Mutating a minibinder against YhbY

Target, the ribosome assembly RNA-binding protein YhbY from Spirochaetota (possibly one domain): MKLSAYQKKYLKSLSHAMKANTQIGKEGLSESLIQKIDKDLSDHELLKIKALESADLEIKETASLLAEKLNCTVIKVIGRTIVLFRENPLNEKDTFTACGAYGSKNLLHKTEA

Starting binder, 63 residues: GPSIEEKKQAIIDFARKAIEFLDNDGEEDEDDEEIKRFFRSLIRIAEEGSPESIRRIHRNIFQ

Co-folded model of the target and the binder:
């Protein structure tokens, strides 16, 4: 994992304020859902996923599987919620998600002291 | 769609939730204060900024 403690704290604070973007339902973690999650990570970098009670899944194992398959970082797992992050350098400068809503990406990439 | 006032309030609520997370951390350090300053600047822009700035921030957060 290449995220600093500062970067994780920033991403966690963002994720706390977000609504879940994606749900895993009774059909579980299908290949089509994995492809949708991959696209959502590329578009938004930070993604909040809720596994519905009907999804018969082990949540921590599911988070690990997604991290491996999609080359992303698990920011947190709490209850049935998984928060994933994958930086996309091709996104526009002012795209909010993980890189700041209103300006430069400096907040995420602040050098550790 | 949402009015400019509804957009302002949505931005403020979002930033307040992020600040609350950091406050409930139980410890404050220089990193916490820097991150909170960012979110407080979003609140200030929502309250005092141009409609263009408010629409841009809202789009970036909620789209």
């Amino acid at each position: 994992m290449k995220l600093s403690a500062y970067q994780k704290k920033y991403l966690k604070s963002l994720s706390h304020a977000m609504k879940a973007n994606t749900q895993i339902g009774k059909e579980g973690l299908s290949e089509s859902l994995i492809q949708k999650i991959d696209k959502d990570l590329s578009d938004h970098e930070l993604l909040k996923i809720k596994a519905l009670e009907s999804a018969d899944l082990e949540i921590k194992e599911t988070a690990s599987l997604l991290a491996e398959k999609l080359n992303c970082t698990v920011i947190k797992v709490i209850g049935r919620t998984i928060v994933l992050f994958r930086e996309n350098p091709l996104n526009e400068k002012d795209t909010f998600t993980a890189c700041g809503a209103y300006g430069s990406k400096n907040l995420l990439h602040k050098t550790e002291a | 769609g949402p009015s400019i006032e509804e957009k302002k309030q949505a931005i403020i609520d979002f930033a307040r939730k992020a600040i609350e997370f950091l406050d409930n951390d139980g410890e404050e350090d220089e990193d916490d204060e820097e991150i909170k300053r960012f979110f407080r600047s979003l609140i200030r822009i929502a309250e005092e900024g141009s409609p263009e700035s408010i629409r841009r921030i809202h789009r970036n957060i909620f789209q």

The target site centers on a helical stretch bearing Tyr6, Lys9, Tyr10, Lys12, Ser13, Leu14, His16 and Ala17, with loop residues Met18, Asp94 and Phe96 nearby. All structures and binding outcomes here are computed, not measured. Each step mutates the reference, the best binder so far, which begins as the starting design.

Q: What do Phe39→Thr and Ile45→Tyr, both in helix 2, do?

A: Predicted binding is much weaker, with no reliable placement on the target. Phe39 covered target Tyr10 and Leu14, which small threonine probably cannot do. Ile45 had no lasting target contact, but its mutation may contribute.

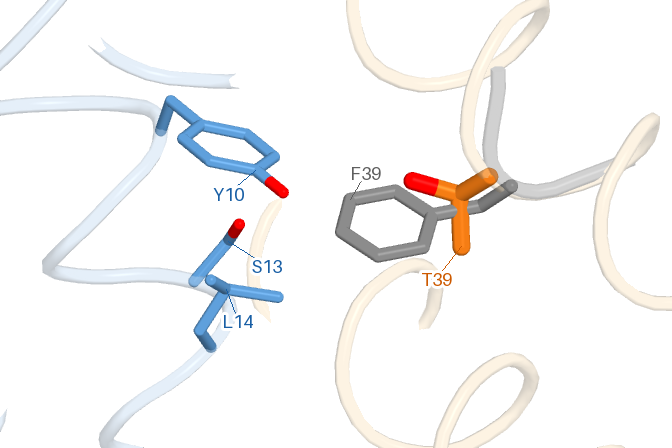
Phe39→Thr beside target Tyr10, Ser13 and Leu14, with the old side chain gray, the new one orange and target residues blue. These views use one predicted model apiece and draw its polar contacts as dashes; some don't hold up in repeat predictions, and the text doesn't count them.

Q: How do Phe14→Glu and Lys17→Thr fare in helix 1?

A: Predicted affinity decreases sharply, and the binding mode is uncertain. Phe14 lay against target Leu14 and Ala17, and Lys17 also reached Ala17. A charged glutamate likely suits this nonpolar patch poorly.

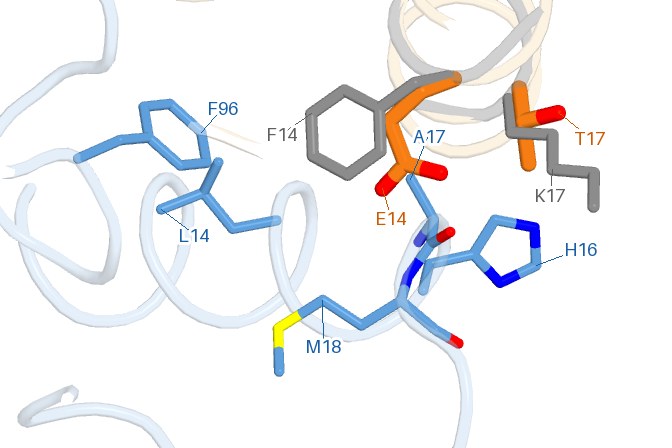
Phe14→Glu and Lys17→Thr overlaid on the earlier pose, near target Leu14, His16 and Ala17.

Q: What follows from Asp31→Trp in helix 2 with Ser53→Ile in helix 3?

A: The pair comes out behind in the prediction. Tryptophan meets target Tyr6 as aspartate did, and position 53 stays off the interface. Binder Asp32 stops nestling against target Lys9, perhaps disturbed by its bulkier neighbor.

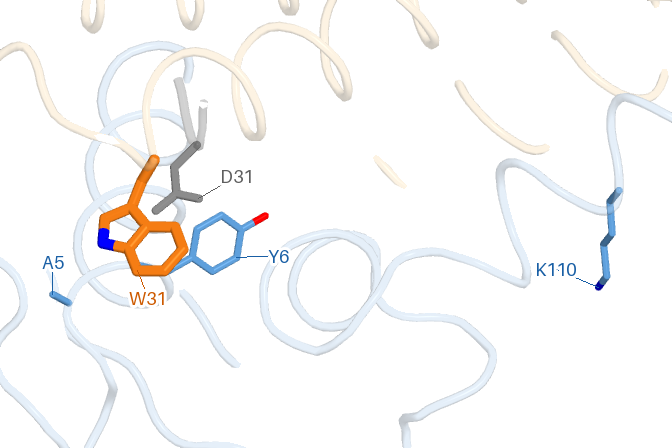
Asp31→Trp with target Ala5, Tyr6 and Lys110.

Q: What about Ala18→Leu and Phe21→Ala in helix 1?

A: They are predicted to be very damaging, leaving no dependable pose. Ala18 sat against target Ser13, while Phe21 spanned Lys12, Ser13 and His16. Leucine may crowd the first spot while alanine leaves the second uncovered.

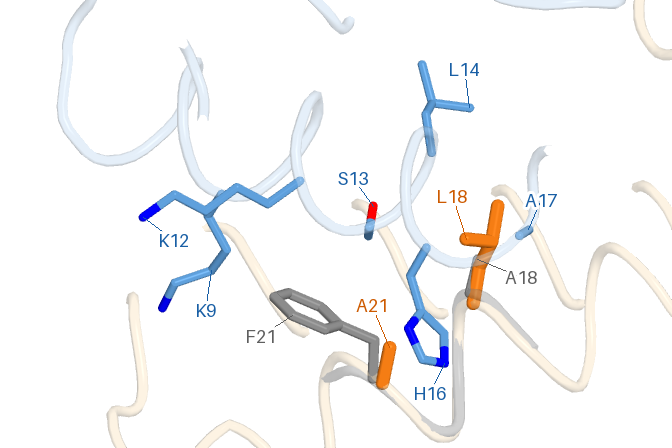
Ala18→Leu and Phe21→Ala overlaid on the earlier pose, near target Lys12, Ser13 and His16.

Q: How does Ala18→Ser do alongside Arg56→Asn in helix 3?

A: This variant falls far behind in the prediction, with no settled placement. Arg56 had no stable target contact. Position 18, facing target Ser13, may need to be both small and nonpolar, though either mutation could also weaken its helix.

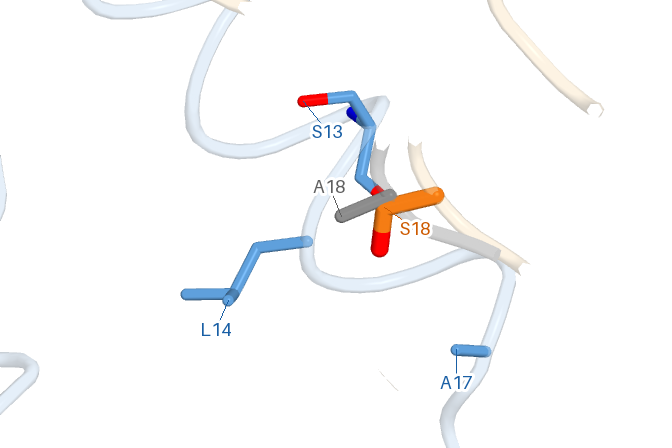
Ala18→Ser beside target Ser13, Leu14 and Ala17.

Q: What happens with Leu22→His in helix 1 and Asp32→Gln in helix 2?

A: They are predicted to diminish binding greatly, and the pose is unresolved. Leu22 rested on target Lys9 and Ser13, and Asp32 formed a salt bridge with Lys9. Neutral glutamine cannot supply that charge, and histidine probably fits the lysine's hydrocarbon stem less well.

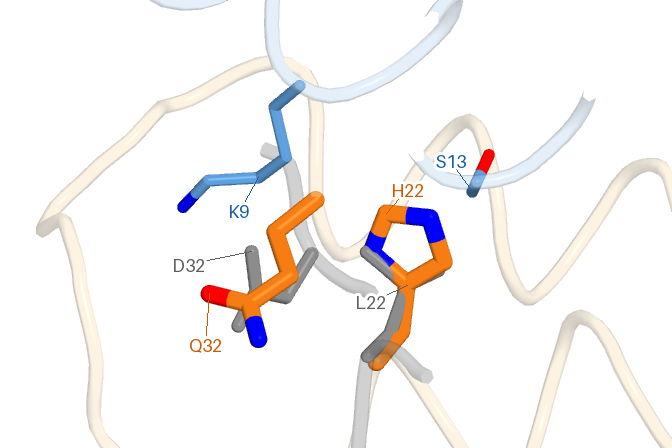
Leu22→His and Asp32→Gln overlaid on the earlier pose, near target Lys9 and Ser13.

Q: What is the effect of Phe14→Leu with Phe39→Asn?

A: Predicted binding is far weaker, with no trustworthy pose. Both rings bordered target Leu14. Leucine is smaller and asparagine is polar, so the pair plausibly leaves that patch poorly covered.

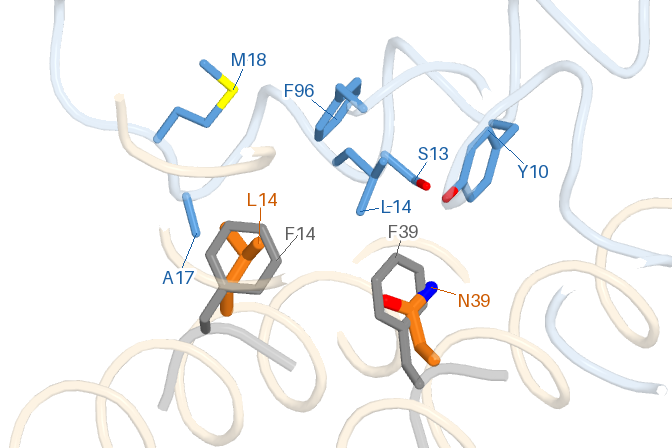
Phe14→Leu and Phe39→Asn near target Tyr10, Leu14 and Ala17.

Q: How do Ile57→Arg and Asn60→His fare in helix 3?

A: Predicted affinity decreases. Asn60 hydrogen-bonded to the backbone of target Asp94 and touched Phe96, whereas neither new residue holds a contact. The binder shifts, bringing its Arg55 to target Asp94 and its His58 into a hydrogen bond with Tyr10, apparently without making up the loss.

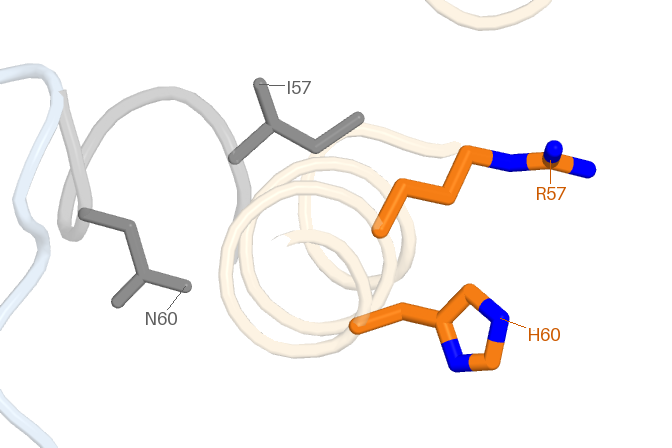
Ile57→Arg and Asn60→His, with the old binder overlaid on the new pose and no target residue close enough to draw.

Q: What comes of Phe14→Tyr and Leu22→Ile?

A: The prediction puts them far behind and cannot place the binder reliably. Tyrosine adds a hydroxyl by nonpolar target Leu14 and Ala17, and isoleucine changes the branching beside Lys9 and Ser13. Either could spoil a close fit.

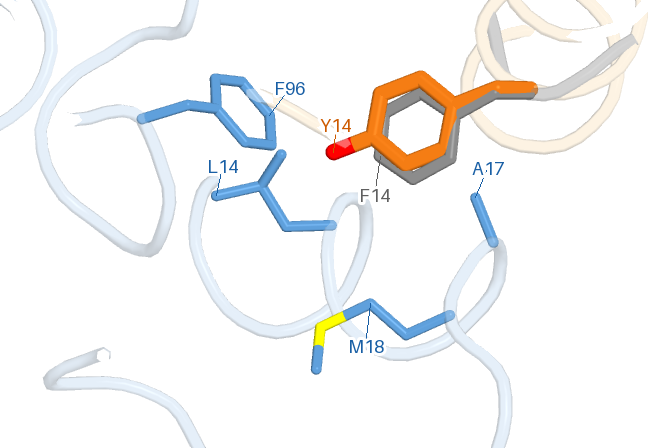
Phe14→Tyr overlaid on the earlier pose, near target Leu14, Ala17, Met18 and Phe96.

Q: What do Phe38→Tyr in helix 2 and Arg56→Tyr do?

A: Predicted affinity decreases steeply, and the pose is in doubt. Phe38 lay against target Tyr10 and Leu107, where a hydroxyl may be costly to bury. The mutation at 56 could share the blame.

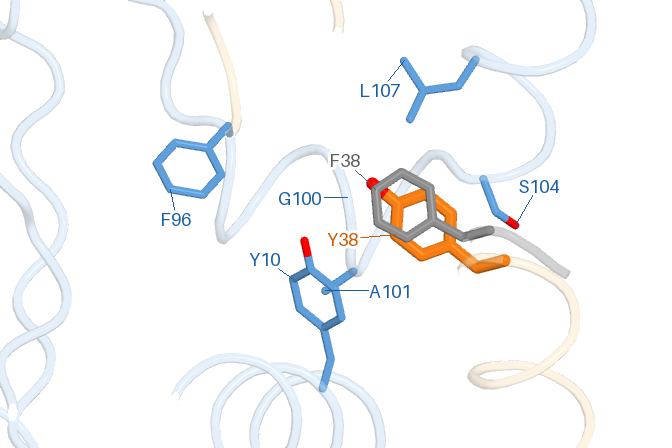
Phe38→Tyr near target Tyr10, Ser104 and Leu107.

Q: How does Leu22→Ile fare with Phe39→Trp?

A: Predicted binding is weaker. In a different pose, Ile22 keeps target Ser13 but loses Lys9. Trp39 touches target Lys9 and Tyr10 and hydrogen-bonds to Ser13, but leaves Leu14. The larger ring may not fit the original arrangement.

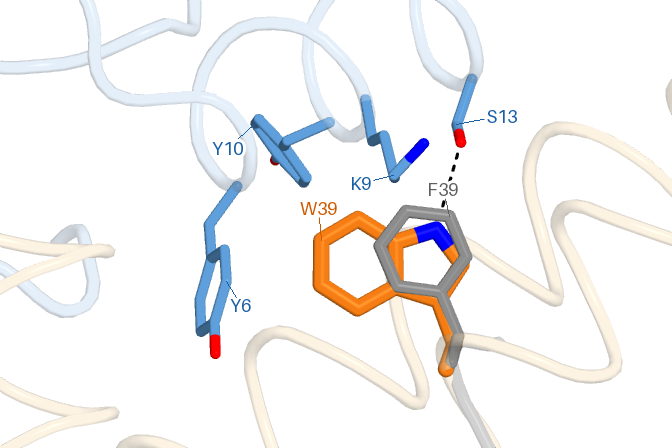
Phe39→Trp near target Lys9, Tyr10 and Ser13, with the old binder overlaid on the new pose.

Q: What about Arg56→Lys with Asn60→Tyr?

A: These are predicted to be damaging. The binder docks differently, with position 56 still off the target. Tyr60 abandons target Asp94 and Phe96 for Tyr6 and a backbone hydrogen bond to Ser4, suggesting that asparagine helped position helix 3.

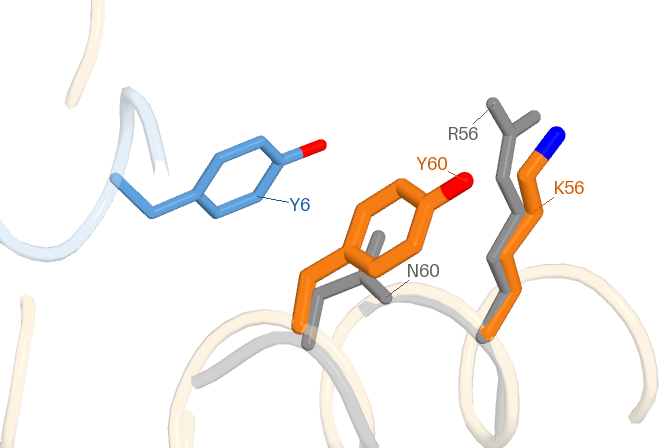
Arg56→Lys and Asn60→Tyr with target Tyr6, the old binder overlaid on the new pose.

Q: What follows from Ile4→Leu and Arg16→Asn in helix 1?

A: The pair is predicted to boost binding, and both mutations enter the reference. Neither position holds a target contact before or after, although binder Glu34 now reaches target Leu107. The contacts do not really explain the gain. Removing a positive charge might help against this lysine-rich target.

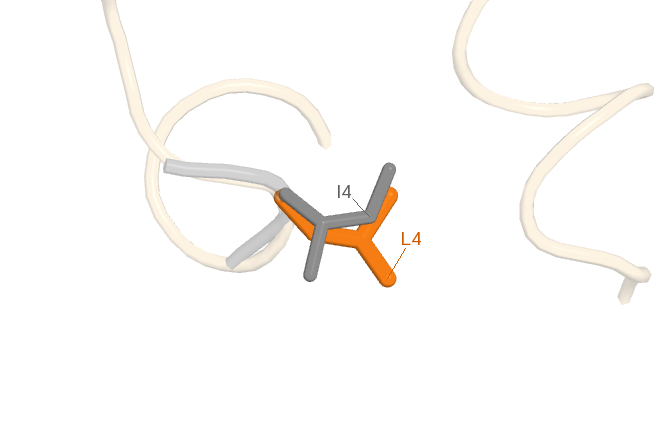
Ile4→Leu, with no target residue close enough to draw.

Q: What is the effect of Phe21→Tyr with Phe38→His?

A: Predicted affinity decreases. Tyr21 retains target Lys12, Ser13 and His16. In this reference Phe38 touches target Tyr10, Ala101, Gly103 and Leu107, but the smaller, more polar histidine keeps only Leu107, making it the likelier cause. Binder Ile45 and Ile57 also leave target Tyr102, while Ile61 gains a backbone hydrogen bond to Gly100.

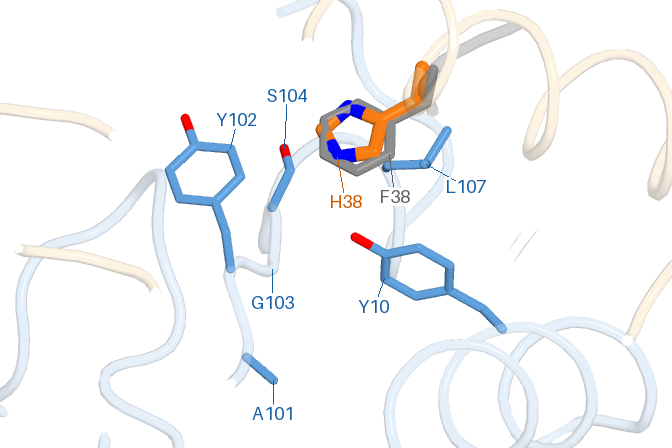
Phe38→His near target Tyr10, Ala101, Gly103 and Leu107.

Q: How do Arg56→Trp and the C-terminal Gln63→Ser fare?

A: Predicted binding is much weaker. Arg56 touches target Tyr102 in this reference, whereas tryptophan meets Asp94 in a shifted pose. Position 63 only grazes target His44 either way. Binder Phe39 gains target Tyr10, but Glu34 loses Leu107, and Ile45 and Ile57 lose Tyr102, which may account for the drop.

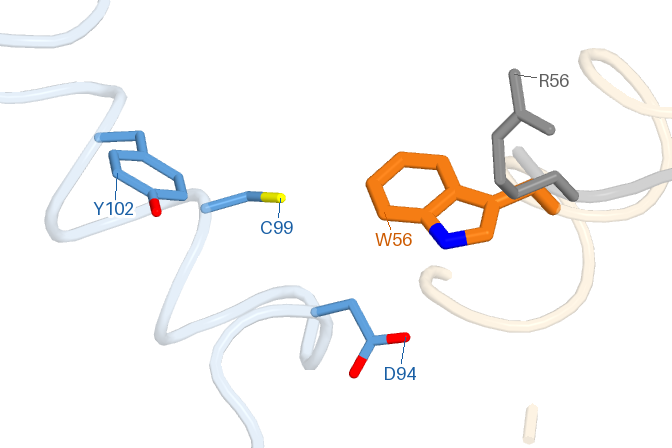
Arg56→Trp near target Asp94, Cys99 and Tyr102.

Q: What happens with Glu20→Gln in helix 1 and Ile35→Lys in helix 2?

A: They are predicted to be severely damaging, with no credible pose. Glu20 only brushed target His16, but Ile35 sat among Tyr6, Lys9 and Tyr10. Lysine there probably buries a charge beside another positive charge.

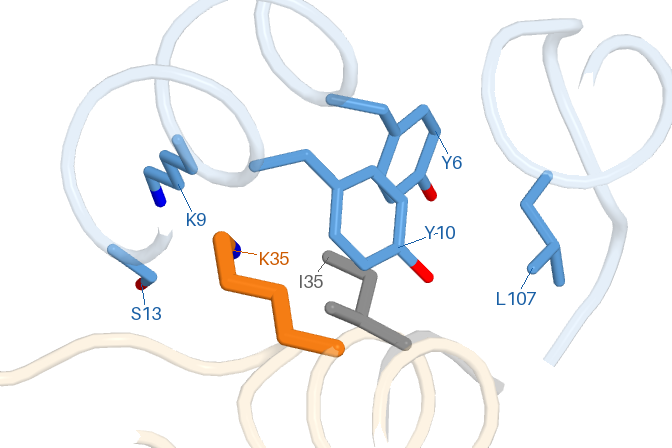
Ile35→Lys among target Tyr6, Lys9 and Tyr10.

Q: What do Ala15→Phe and Phe21→Tyr do in helix 1?

A: They come out ahead in the prediction, and both join the reference. Phe15 skims target Leu14, where alanine had no lasting contact, and Tyr21 retains Lys12, Ser13 and His16. Binder Phe39 gains target Tyr10 and Ser13, while Ile45 loses Tyr102. The added bulk may settle the helices against the target, but neither mutation is tested alone.

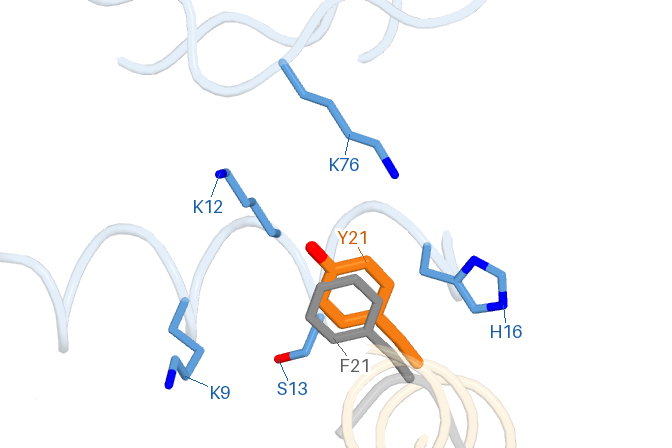
Phe21→Tyr near target Lys12, Ser13 and His16.

The best design carries Ile4→Leu, Ala15→Phe, Arg16→Asn and Phe21→Tyr. Its predicted binding is much stronger than the start's, and its modelled interface is confident.

Final binder: GPSLEEKKQAIIDFFNKAIEYLDNDGEEDEDDEEIKRFFRSLIRIAEEGSPESIRRIHRNIFQ

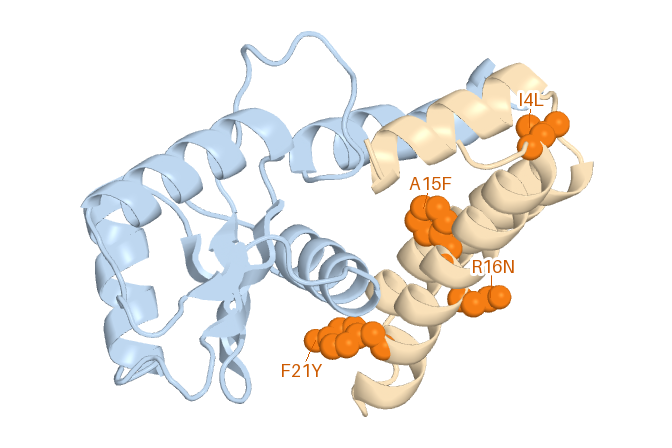
The final complex, with the target pale blue, the binder pale orange and side chains that differ from the start as orange spheres.

Since the mutations come in pairs, preferences at single positions are inferences. The predictions favor a nonpolar center: binder Phe14 against target Leu14, Ala17 and Met18, Phe39 against Tyr10, Ser13 and Leu14, Phe38 against Tyr10, and Ile35 among Tyr6, Lys9 and Tyr10. They also favor a small alanine at binder position 18 facing target Ser13, leucine at 22, and an aromatic ring at 21 across target Lys12, Ser13 and His16. At the edges, they favor binder Asp29 and Asp32 pairing with target Lys9, and Asn60 and Ile61 beside target Phe96.

The predictions disfavor adding charge or polarity to that center, resizing its rings, or replacing binder Asp31, Asp32, Arg56 or Asn60 as tried here. Both predicted gains keep the central side chains and change positions around them.